Designing a helical minibinder against a mixed polar and greasy site on a SUFU-like domain

The target is the Suppressor of fused-like domain-containing protein from Niastella, possibly one domain of it.

Target sequence: MTGQHLNIITHLTTHFGATPTLLWDPNDEDPQVGCAYFPAEKTGRPWGTLCSVGMSLTPMVLDEHAEDTDTKRAEIVVYVKEDEPDLDDIANKVRWAGAFPFLQEPQTFLGWGHTVHLHDLFRDSELTTLLTLSSIVTADNEPAFQIEGDDVGFIWLTFLTDAEYALKKEQGVNAILDLFGEHQHPVTFDRSRKSYV

The binder is a 77-residue minibinder, and it starts here.

Starting binder: MSYVDLSDPKMLRLARWVVRQARAAFLPPGKPELTEEDKREILRSAIKHLIQRHPDPDAKITEEEYERLKRIVDELS

This is the structural model for those sequences.
């Protein structure tokens, strides 16, 4: 963790109202994205929160397809049950997602409704695809702090099955939101979630 | 000009989903009820998600639909 990463952790501590209890260091290569864990009891939330640390140090290259709510600086969030056994694996995906836009040629961005399809996302799981959304958690769906005068927003990382990804490709992300509404999709990550399609 | 329409069943289901999930963050076990500020925060979140769902990126919400959404927030409280 560098001084810049520690500054981000300070902002996140203010935002979540708690000091993180677990840290995953960024790798040694650019982009250097770590992860922090904020437990449910410390934040006054019914869930734990994993948040990337360092994605916001580099602005993403937004294009004309960005939504008004997309920010060029962001950190990734995932919500988990208090007793989540797979924190390390989820934190690895958070760090990977935070680096993803900067490793592309040309560089890209993660914004509302974007998907990244992977085959081996979690072992023994139907989930294969990252989906980025504005957070349904009210405190996390507004920009939280600034870096170099730029707003830093949160990107809520959610996960889809292959069948759901196919539906999104055919009918767009609004079809996924309709399924989330129909099935009352939970805020917290569930490795064992069965496809809604 | 396009507007959010809560008579559309898909929009209504989305509104209810957002309100229920956002509400959970404000009512952990042991808290008796939402404050007026809590309800305003939930309402802002719901409006944001409804506009993001709408196919027109410039969609707005009318005063009538805003009041319908407020009633949903109160109902699910």

The chemical problem is variety. Within one site the target shows aromatic and greasy side chains (Trp47, Trp112, Ile136, Trp156, Leu177), acids (Glu142, Asp178, Glu182), and loops whose polar groups want partners. A binder has to cover the grease without stranding the polar groups. Everything below, structures and outcomes alike, is computed; nobody has measured any binding. Each step tries one or two swaps on the best design so far, the parent.

1. The first step combines alanine 22 to tyrosine, on the binder's helix 1, with lysine 48 to histidine, on helix 2. Predicted affinity: a loss, so the starting design stays the parent. Neither the old side chains nor the new ones have a confidently modelled place on the target, so the contacts can't say why.

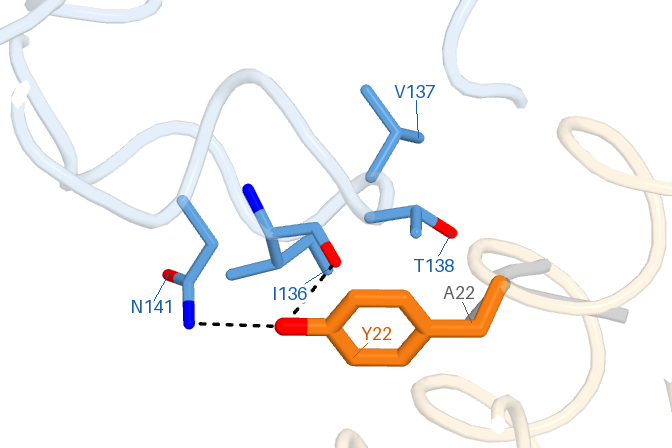
Alanine 22 to tyrosine on the binder, with the old side chain in gray, the new one in orange and the target's Ile136, Val137, Thr138 and Asn141 in blue. These views use one predicted model apiece and draw its polar contacts as dashes; some don't hold up in repeat predictions, and the text doesn't count them.

2. Next is phenylalanine 26 to tyrosine, on helix 1. Should the binder carry this swap, its affinity for the target is predicted to rise by a large margin, and Tyr26 joins the parent. Phe26 has no reliable modelled position, while Tyr26 lightly touches the target's Thr138 and Ala139. The added hydroxyl may suit this partly polar edge, though so light a contact hardly explains so big a change.

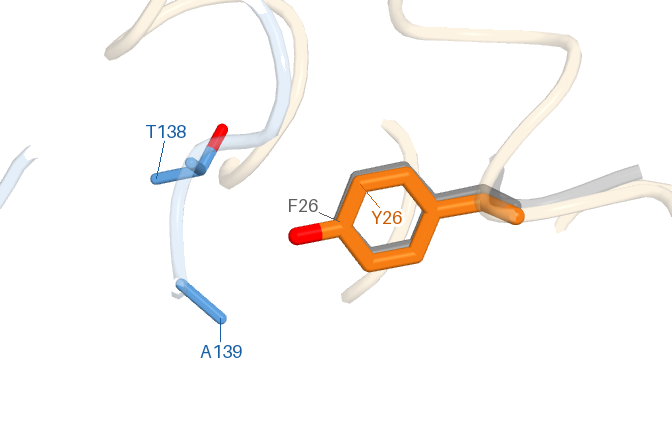
Phenylalanine 26 to tyrosine, shown with the target's Thr138 and Ala139.

3. This step is lysine 48 to alanine, on helix 2. Against the parent, target affinity is predicted to be much lower, so lysine stays. In the parent, Lys48 lies against the target's Thr69 and Asn141, and its side chain hydrogen-bonds to the backbone of Asn141. Alanine is too short and nonpolar to replace that, which probably matters; the variant has no trustworthy pose.

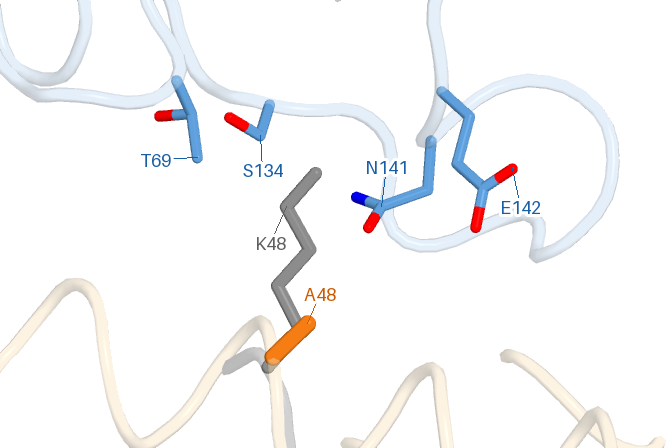
Lysine 48 to alanine, shown with the target's Thr69, Ser134, Asn141 and Glu142.

4. Now lysine 10 to glutamate, on helix 1. The model calls this binder a large regression from the parent, which keeps Lys10. That lysine packs against the target's Asp178 and forms a salt bridge with it. Glutamate would set negative against negative, a likely reason for the loss, and the modelled placement is no longer reliable.

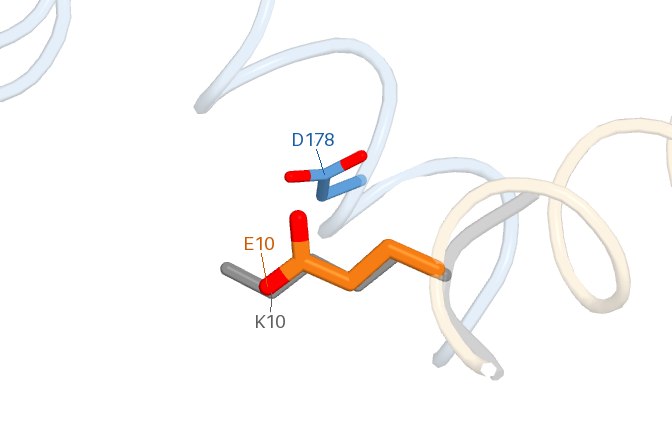
Lysine 10 to glutamate, shown with the target's Asp178.

5. Two swaps come together: alanine 25 to leucine on helix 1 and arginine 53 to lysine on helix 2. Predicted affinity: a large loss, and neither is kept. Ala25 sits against the target's Trp47 and Val137. Arg53 packs on Asn174 and Leu177, pairs with Asp178 through a salt bridge, and hydrogen-bonds to Asn174 through its own backbone. The variant's pose isn't dependable, and nothing here separates the bulkier residue at 25 from the altered cation at 53.

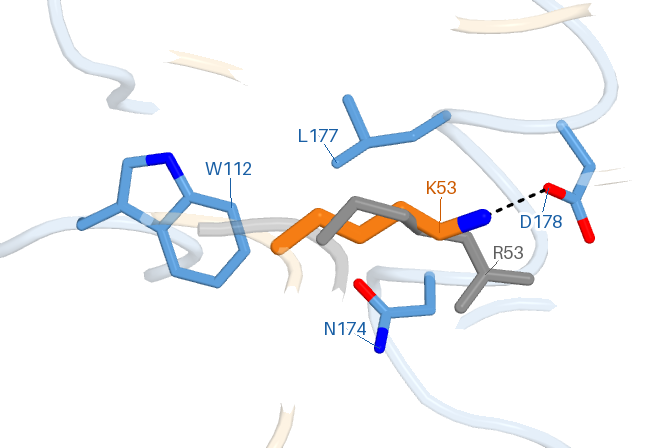
Arginine 53 to lysine, shown with the target's Trp112, Asn174, Leu177 and Asp178.

6. Here tryptophan 17 becomes tyrosine and tyrosine 26 goes back to phenylalanine, both on helix 1. Should the binder carry this pair, its affinity for the target is expected to fall steeply; the parent keeps Trp17 and Tyr26. Trp17 covers the target's Ile136, Trp156, Phe180, Gly181, Gln184 and His185, and its side chain hydrogen-bonds to the backbone of His185. Tyrosine is smaller and may not fill that space, but the reversal at 26 shares the blame, and the variant has no reliable pose.

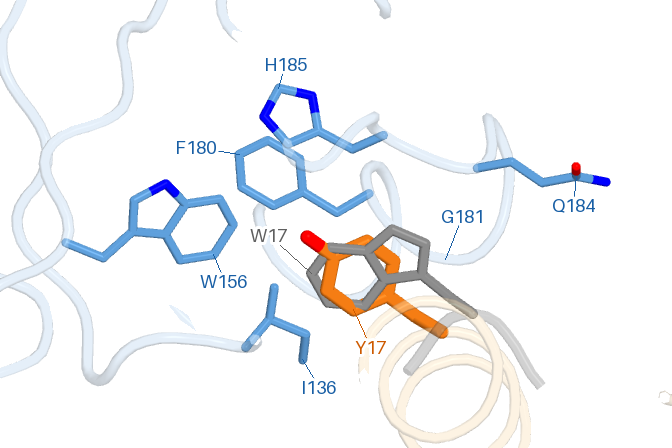
Tryptophan 17 to tyrosine, shown with the target's Ile136, Trp156, Phe180, Gly181, Gln184 and His185.

7. This step pairs arginine 20 to asparagine with alanine 24 to lysine, both on helix 1. Against the parent, target affinity is predicted to be higher, and both swaps carry forward. Asn20 keeps the hydrogen bond to the target's Gln184 but drops Arg20's packing there. Lys24 rests on Trp47, as Ala24 does. Lysine's longer chain may cover more of that aromatic surface, but the two swaps aren't separated.

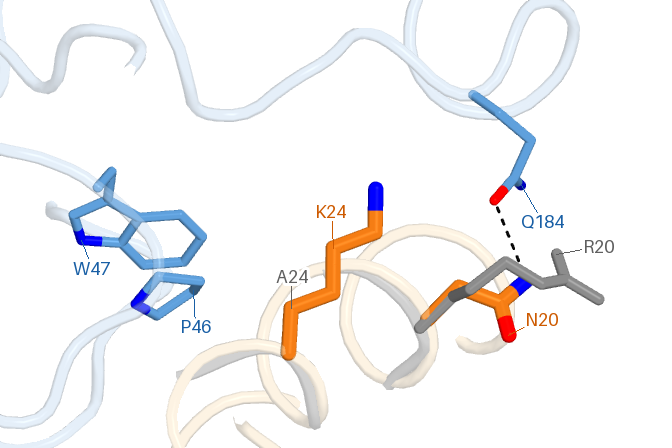
Alanine 24 to lysine and arginine 20 to asparagine, shown with the target's Pro46, Trp47 and Gln184.

8. Valine 18 to methionine, on helix 1, is next. The prediction makes it a large regression from the parent, so valine remains. Val18 packs on the target's Ile136; Met18 holds no steady contact, perhaps because the longer side chain doesn't fit. Elsewhere, Glu41 and Arg44 lose their contacts with Thr138, while Tyr26, Pro28 and His49 gain packing on Thr138, Gly44 and Asn141. Those gains evidently don't compensate in the model.

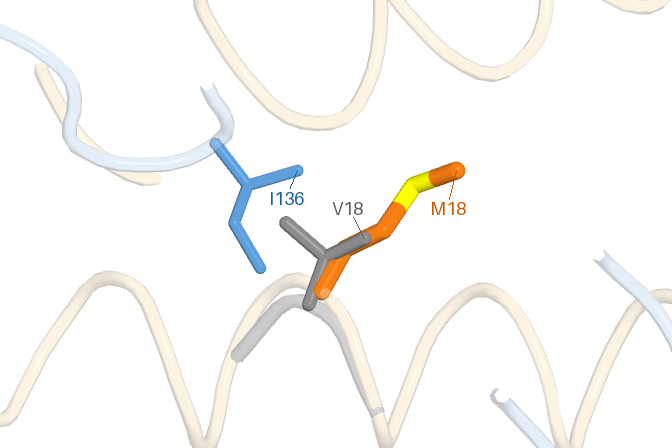
Valine 18 to methionine, shown with the target's Ile136.

9. Lysine 24 to glutamate, on helix 1, comes with glutamate 41 to serine, on helix 2. Predicted affinity: a large loss, and the parent is unchanged. Glu24 still packs on the target's Trp47, so contact alone doesn't tell the story there. Glu41 packs on Thr138 and hydrogen-bonds to it through its backbone; Ser41 only grazes it, and Arg44 lets go of Thr138 too. The smaller serine may explain part of this, but the pair can't be split.

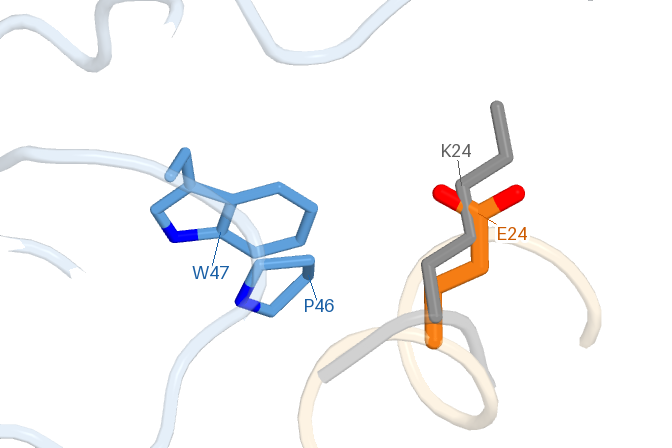
Lysine 24 to glutamate, shown with the target's Pro46 and Trp47.

10. Glutamine 21 to phenylalanine, on helix 1, goes in alone. Should the binder carry it, its affinity for the target is predicted to fall sharply, so glutamine stays. Gln21 packs on the target's Ile136 and Val187, and its side chain hydrogen-bonds to the backbone of Val187. Phe21 touches more, reaching Gln184, His185 and Pro186 as well, but it can't make that hydrogen bond, a plausible cost. Glu41 also loses its hold on Thr138.

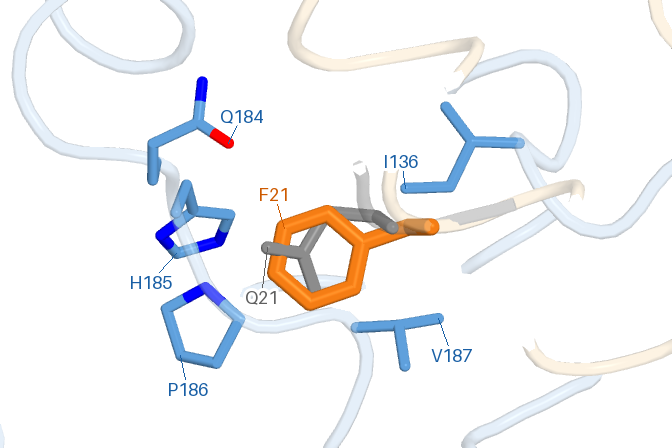
Glutamine 21 to phenylalanine, shown with the target's Ile136, Gln184, His185, Pro186 and Val187.

11. Over to helix 2, with glutamine 52 to alanine. Against the parent, target affinity is modelled as much lower, and Gln52 is retained. Gln52 hydrogen-bonds to the target's Thr69 and Ser134 and packs on Trp112. Ala52 keeps only the packing, so the missing polar side chain is the likely problem. His49 also gives up its hydrogen bond to the backbone of Ser135.

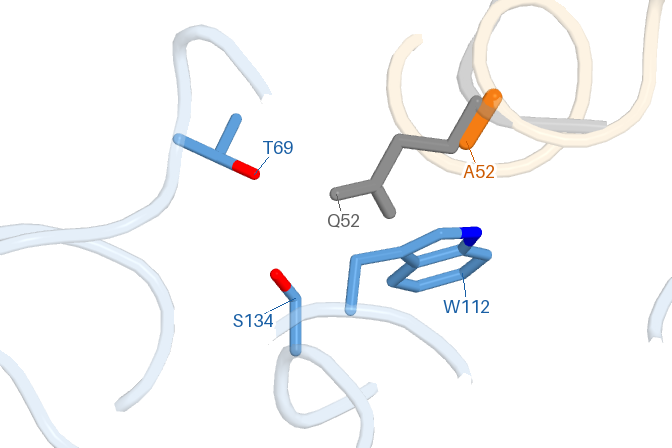
Glutamine 52 to alanine, shown with the target's Thr69, Trp112 and Ser134.

12. The same position again, now glutamine 52 to glutamate. By prediction this is a large regression from the parent, which keeps its glutamine. Glutamate is close in size, but it brings a negative charge that may not suit the place where Gln52 meets Thr69, Ser134 and Trp112. No confident placement survives.

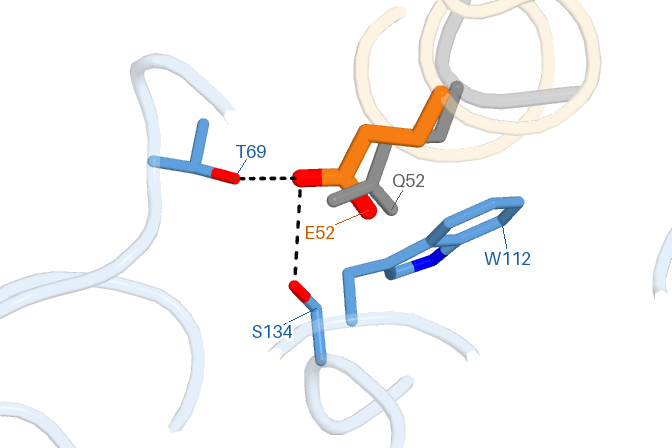
Glutamine 52 to glutamate, shown with the target's Thr69, Trp112 and Ser134.

13. A third try there is glutamine 52 to isoleucine. Predicted affinity: a large loss, with no change of parent. Ile52 packs on both Thr69 and Trp112 but has no polar group to replace the hydrogen bonds to Thr69 and Ser134, which probably counts against it. Leu14, Arg44 and Lys48 also lose packing on Leu177, Thr138 and Thr69.

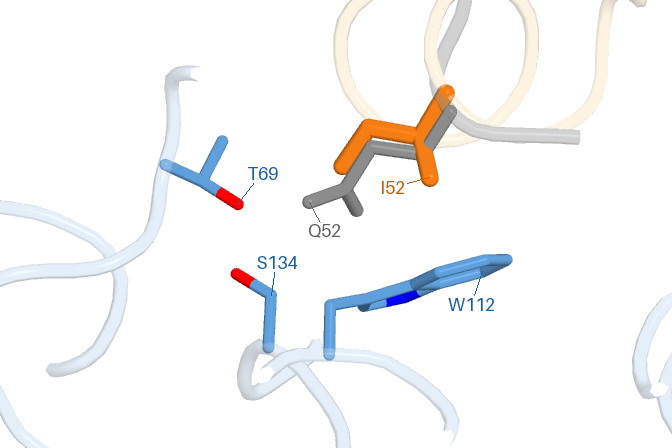
Glutamine 52 to isoleucine, shown with the target's Thr69, Trp112 and Ser134.

14. Back on helix 1, leucine 14 becomes phenylalanine. Should the binder carry this swap, its affinity for the target is predicted to rise, and Phe14 enters the parent. Both side chains pack on the target's Leu177; the larger aromatic ring may simply cover it better. Arg53 now packs on Trp112 and hydrogen-bonds through its side chain to the backbone of Asn174, while Glu41, Arg44 and Lys48 lose some packing.

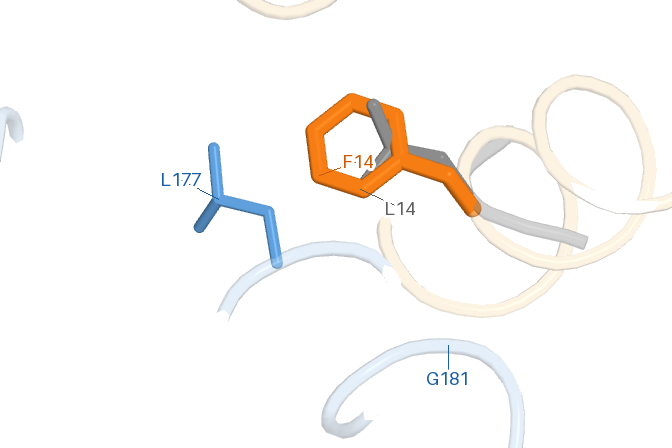
Leucine 14 to phenylalanine, shown with the target's Leu177 and Gly181.

15. Alanine 25 to lysine, on helix 1, is tested singly. Against the parent, target affinity is predicted to be lower, so alanine stays. Both residues pack on the target's Trp47, so the listed contacts don't explain the drop. The extra length or the charge may be unwelcome here.

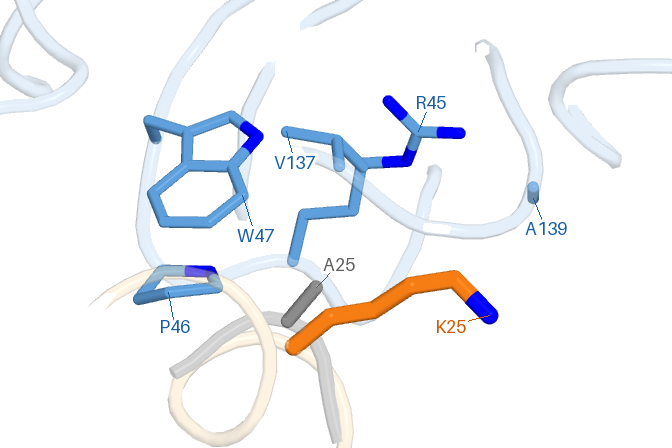
Alanine 25 to lysine, shown with the target's Arg45, Pro46, Trp47, Val137 and Ala139.

16. Two helix 2 swaps arrive together: arginine 44 to glycine and glutamine 52 to histidine. The model rates the result a regression from the parent, and neither is adopted. Arg44 has a salt bridge with the target's Glu142, which glycine, lacking a side chain, cannot make. His52 packs on Glu67, Thr69 and Trp112 and keeps a hydrogen bond to Thr69, but loses those to Trp112 and Ser134. Either change could contribute.

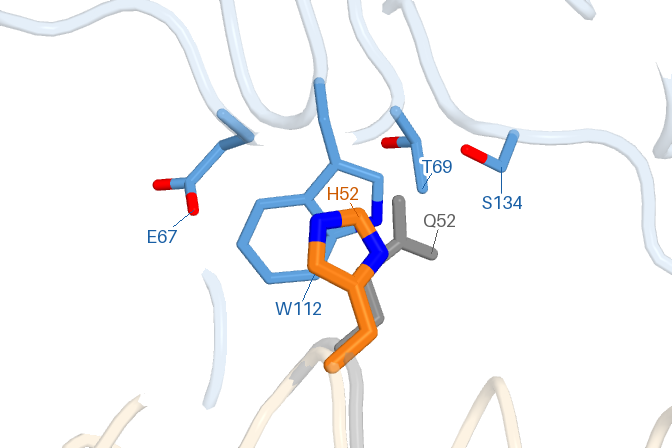
Glutamine 52 to histidine, shown with the target's Glu67, Thr69, Trp112 and Ser134.

17. Phenylalanine 14 returns to leucine while asparagine 20 becomes tyrosine, both on helix 1. Predicted affinity: a large loss, so Phe14 and Asn20 stay. Leu14 just brushes the target's Leu177, and Tyr20 lightly meets Gln184 without Asn20's hydrogen bond. Arg53 also loses its packing on Trp112 and its side-chain hydrogen bond to Asn174's backbone. Less greasy cover at 14 fits the result, but the share of each swap is unknown.

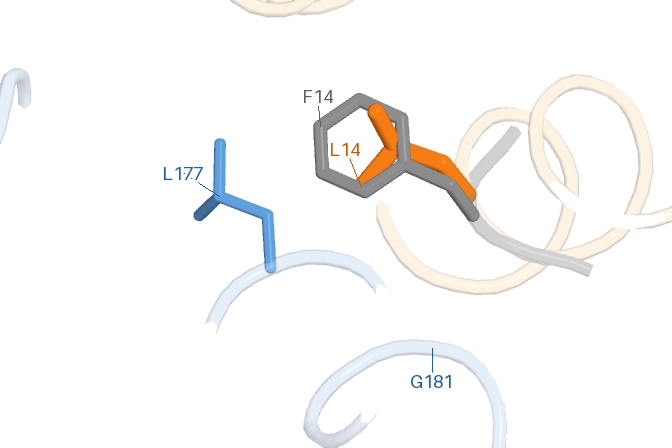
Phenylalanine 14 to leucine, shown with the target's Leu177 and Gly181.

18. Arginine 13 to glycine joins valine 18 to aspartate, both on helix 1. Should the binder carry both, its affinity for the target is predicted to fall a long way, and the parent stands. Arg13 makes only slight contact with the target's Gly181, Glu182 and Gln184, while Val18 packs on Ile136. A charged aspartate is a poor match for that greasy isoleucine, a likely factor, though the pair isn't separated and the pose is unreliable.

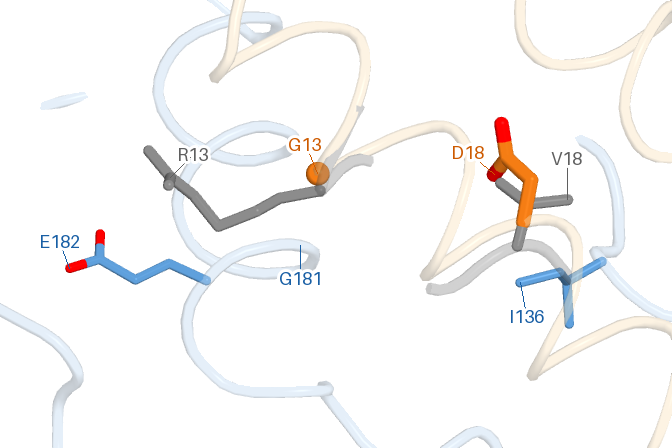
Arginine 13 to glycine and valine 18 to aspartate, with the variant laid onto the earlier design's pose, shown with the target's Ile136, Gly181 and Glu182.

The overall best is therefore the parent from step 14, carrying phenylalanine 14, asparagine 20, lysine 24 and tyrosine 26. It is predicted to bind far better than the start, with a confidently modelled interface.

Final binder: MSYVDLSDPKMLRFARWVVNQARKAYLPPGKPELTEEDKREILRSAIKHLIQRHPDPDAKITEEEYERLKRIVDELS

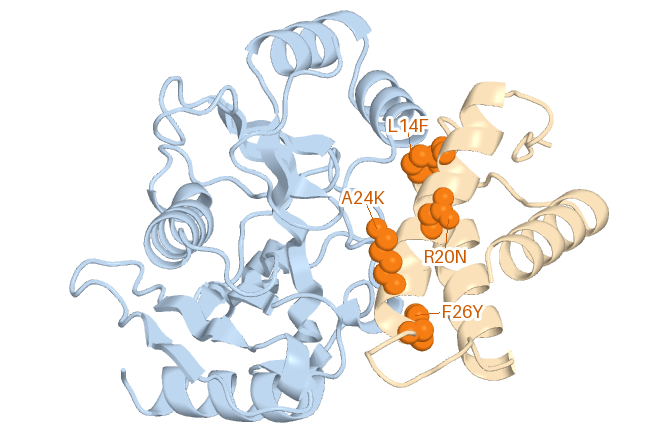
The whole final complex, with the target in pale blue, the binder in pale orange and the side chains that differ from the start as orange spheres.

So what does this target want? The predictions favor a greasy stripe on helix 1: an aromatic at 14 against Leu177, tryptophan at 17 over the Ile136 to His185 surface, and compact valine at 18 on Ile136. Position 25 seems to want to stay small beside Trp47, though the leucine there was tested only alongside another swap. Tyrosine at 26 is favored over phenylalanine.

Around that stripe, polar groups need specific partners. Lysine at 10 answers Asp178, and lysine at 48 serves Asn141's backbone and Glu142. Glutamine is favored at 21, and at 52 it outranks alanine, glutamate and isoleucine, with histidine worse only in a paired test. Arginine at 53 and at 44, facing Asp178 and Glu142, looks useful, but neither was tested alone, and the same doubt covers asparagine at 20 and lysine at 24.

What to avoid, as far as the predictions go: acids facing Asp178, grease that replaces a hydrogen-bonding glutamine, and extra bulk where a small residue already fits. More contact isn't automatically better, as phenylalanine at 21 shows.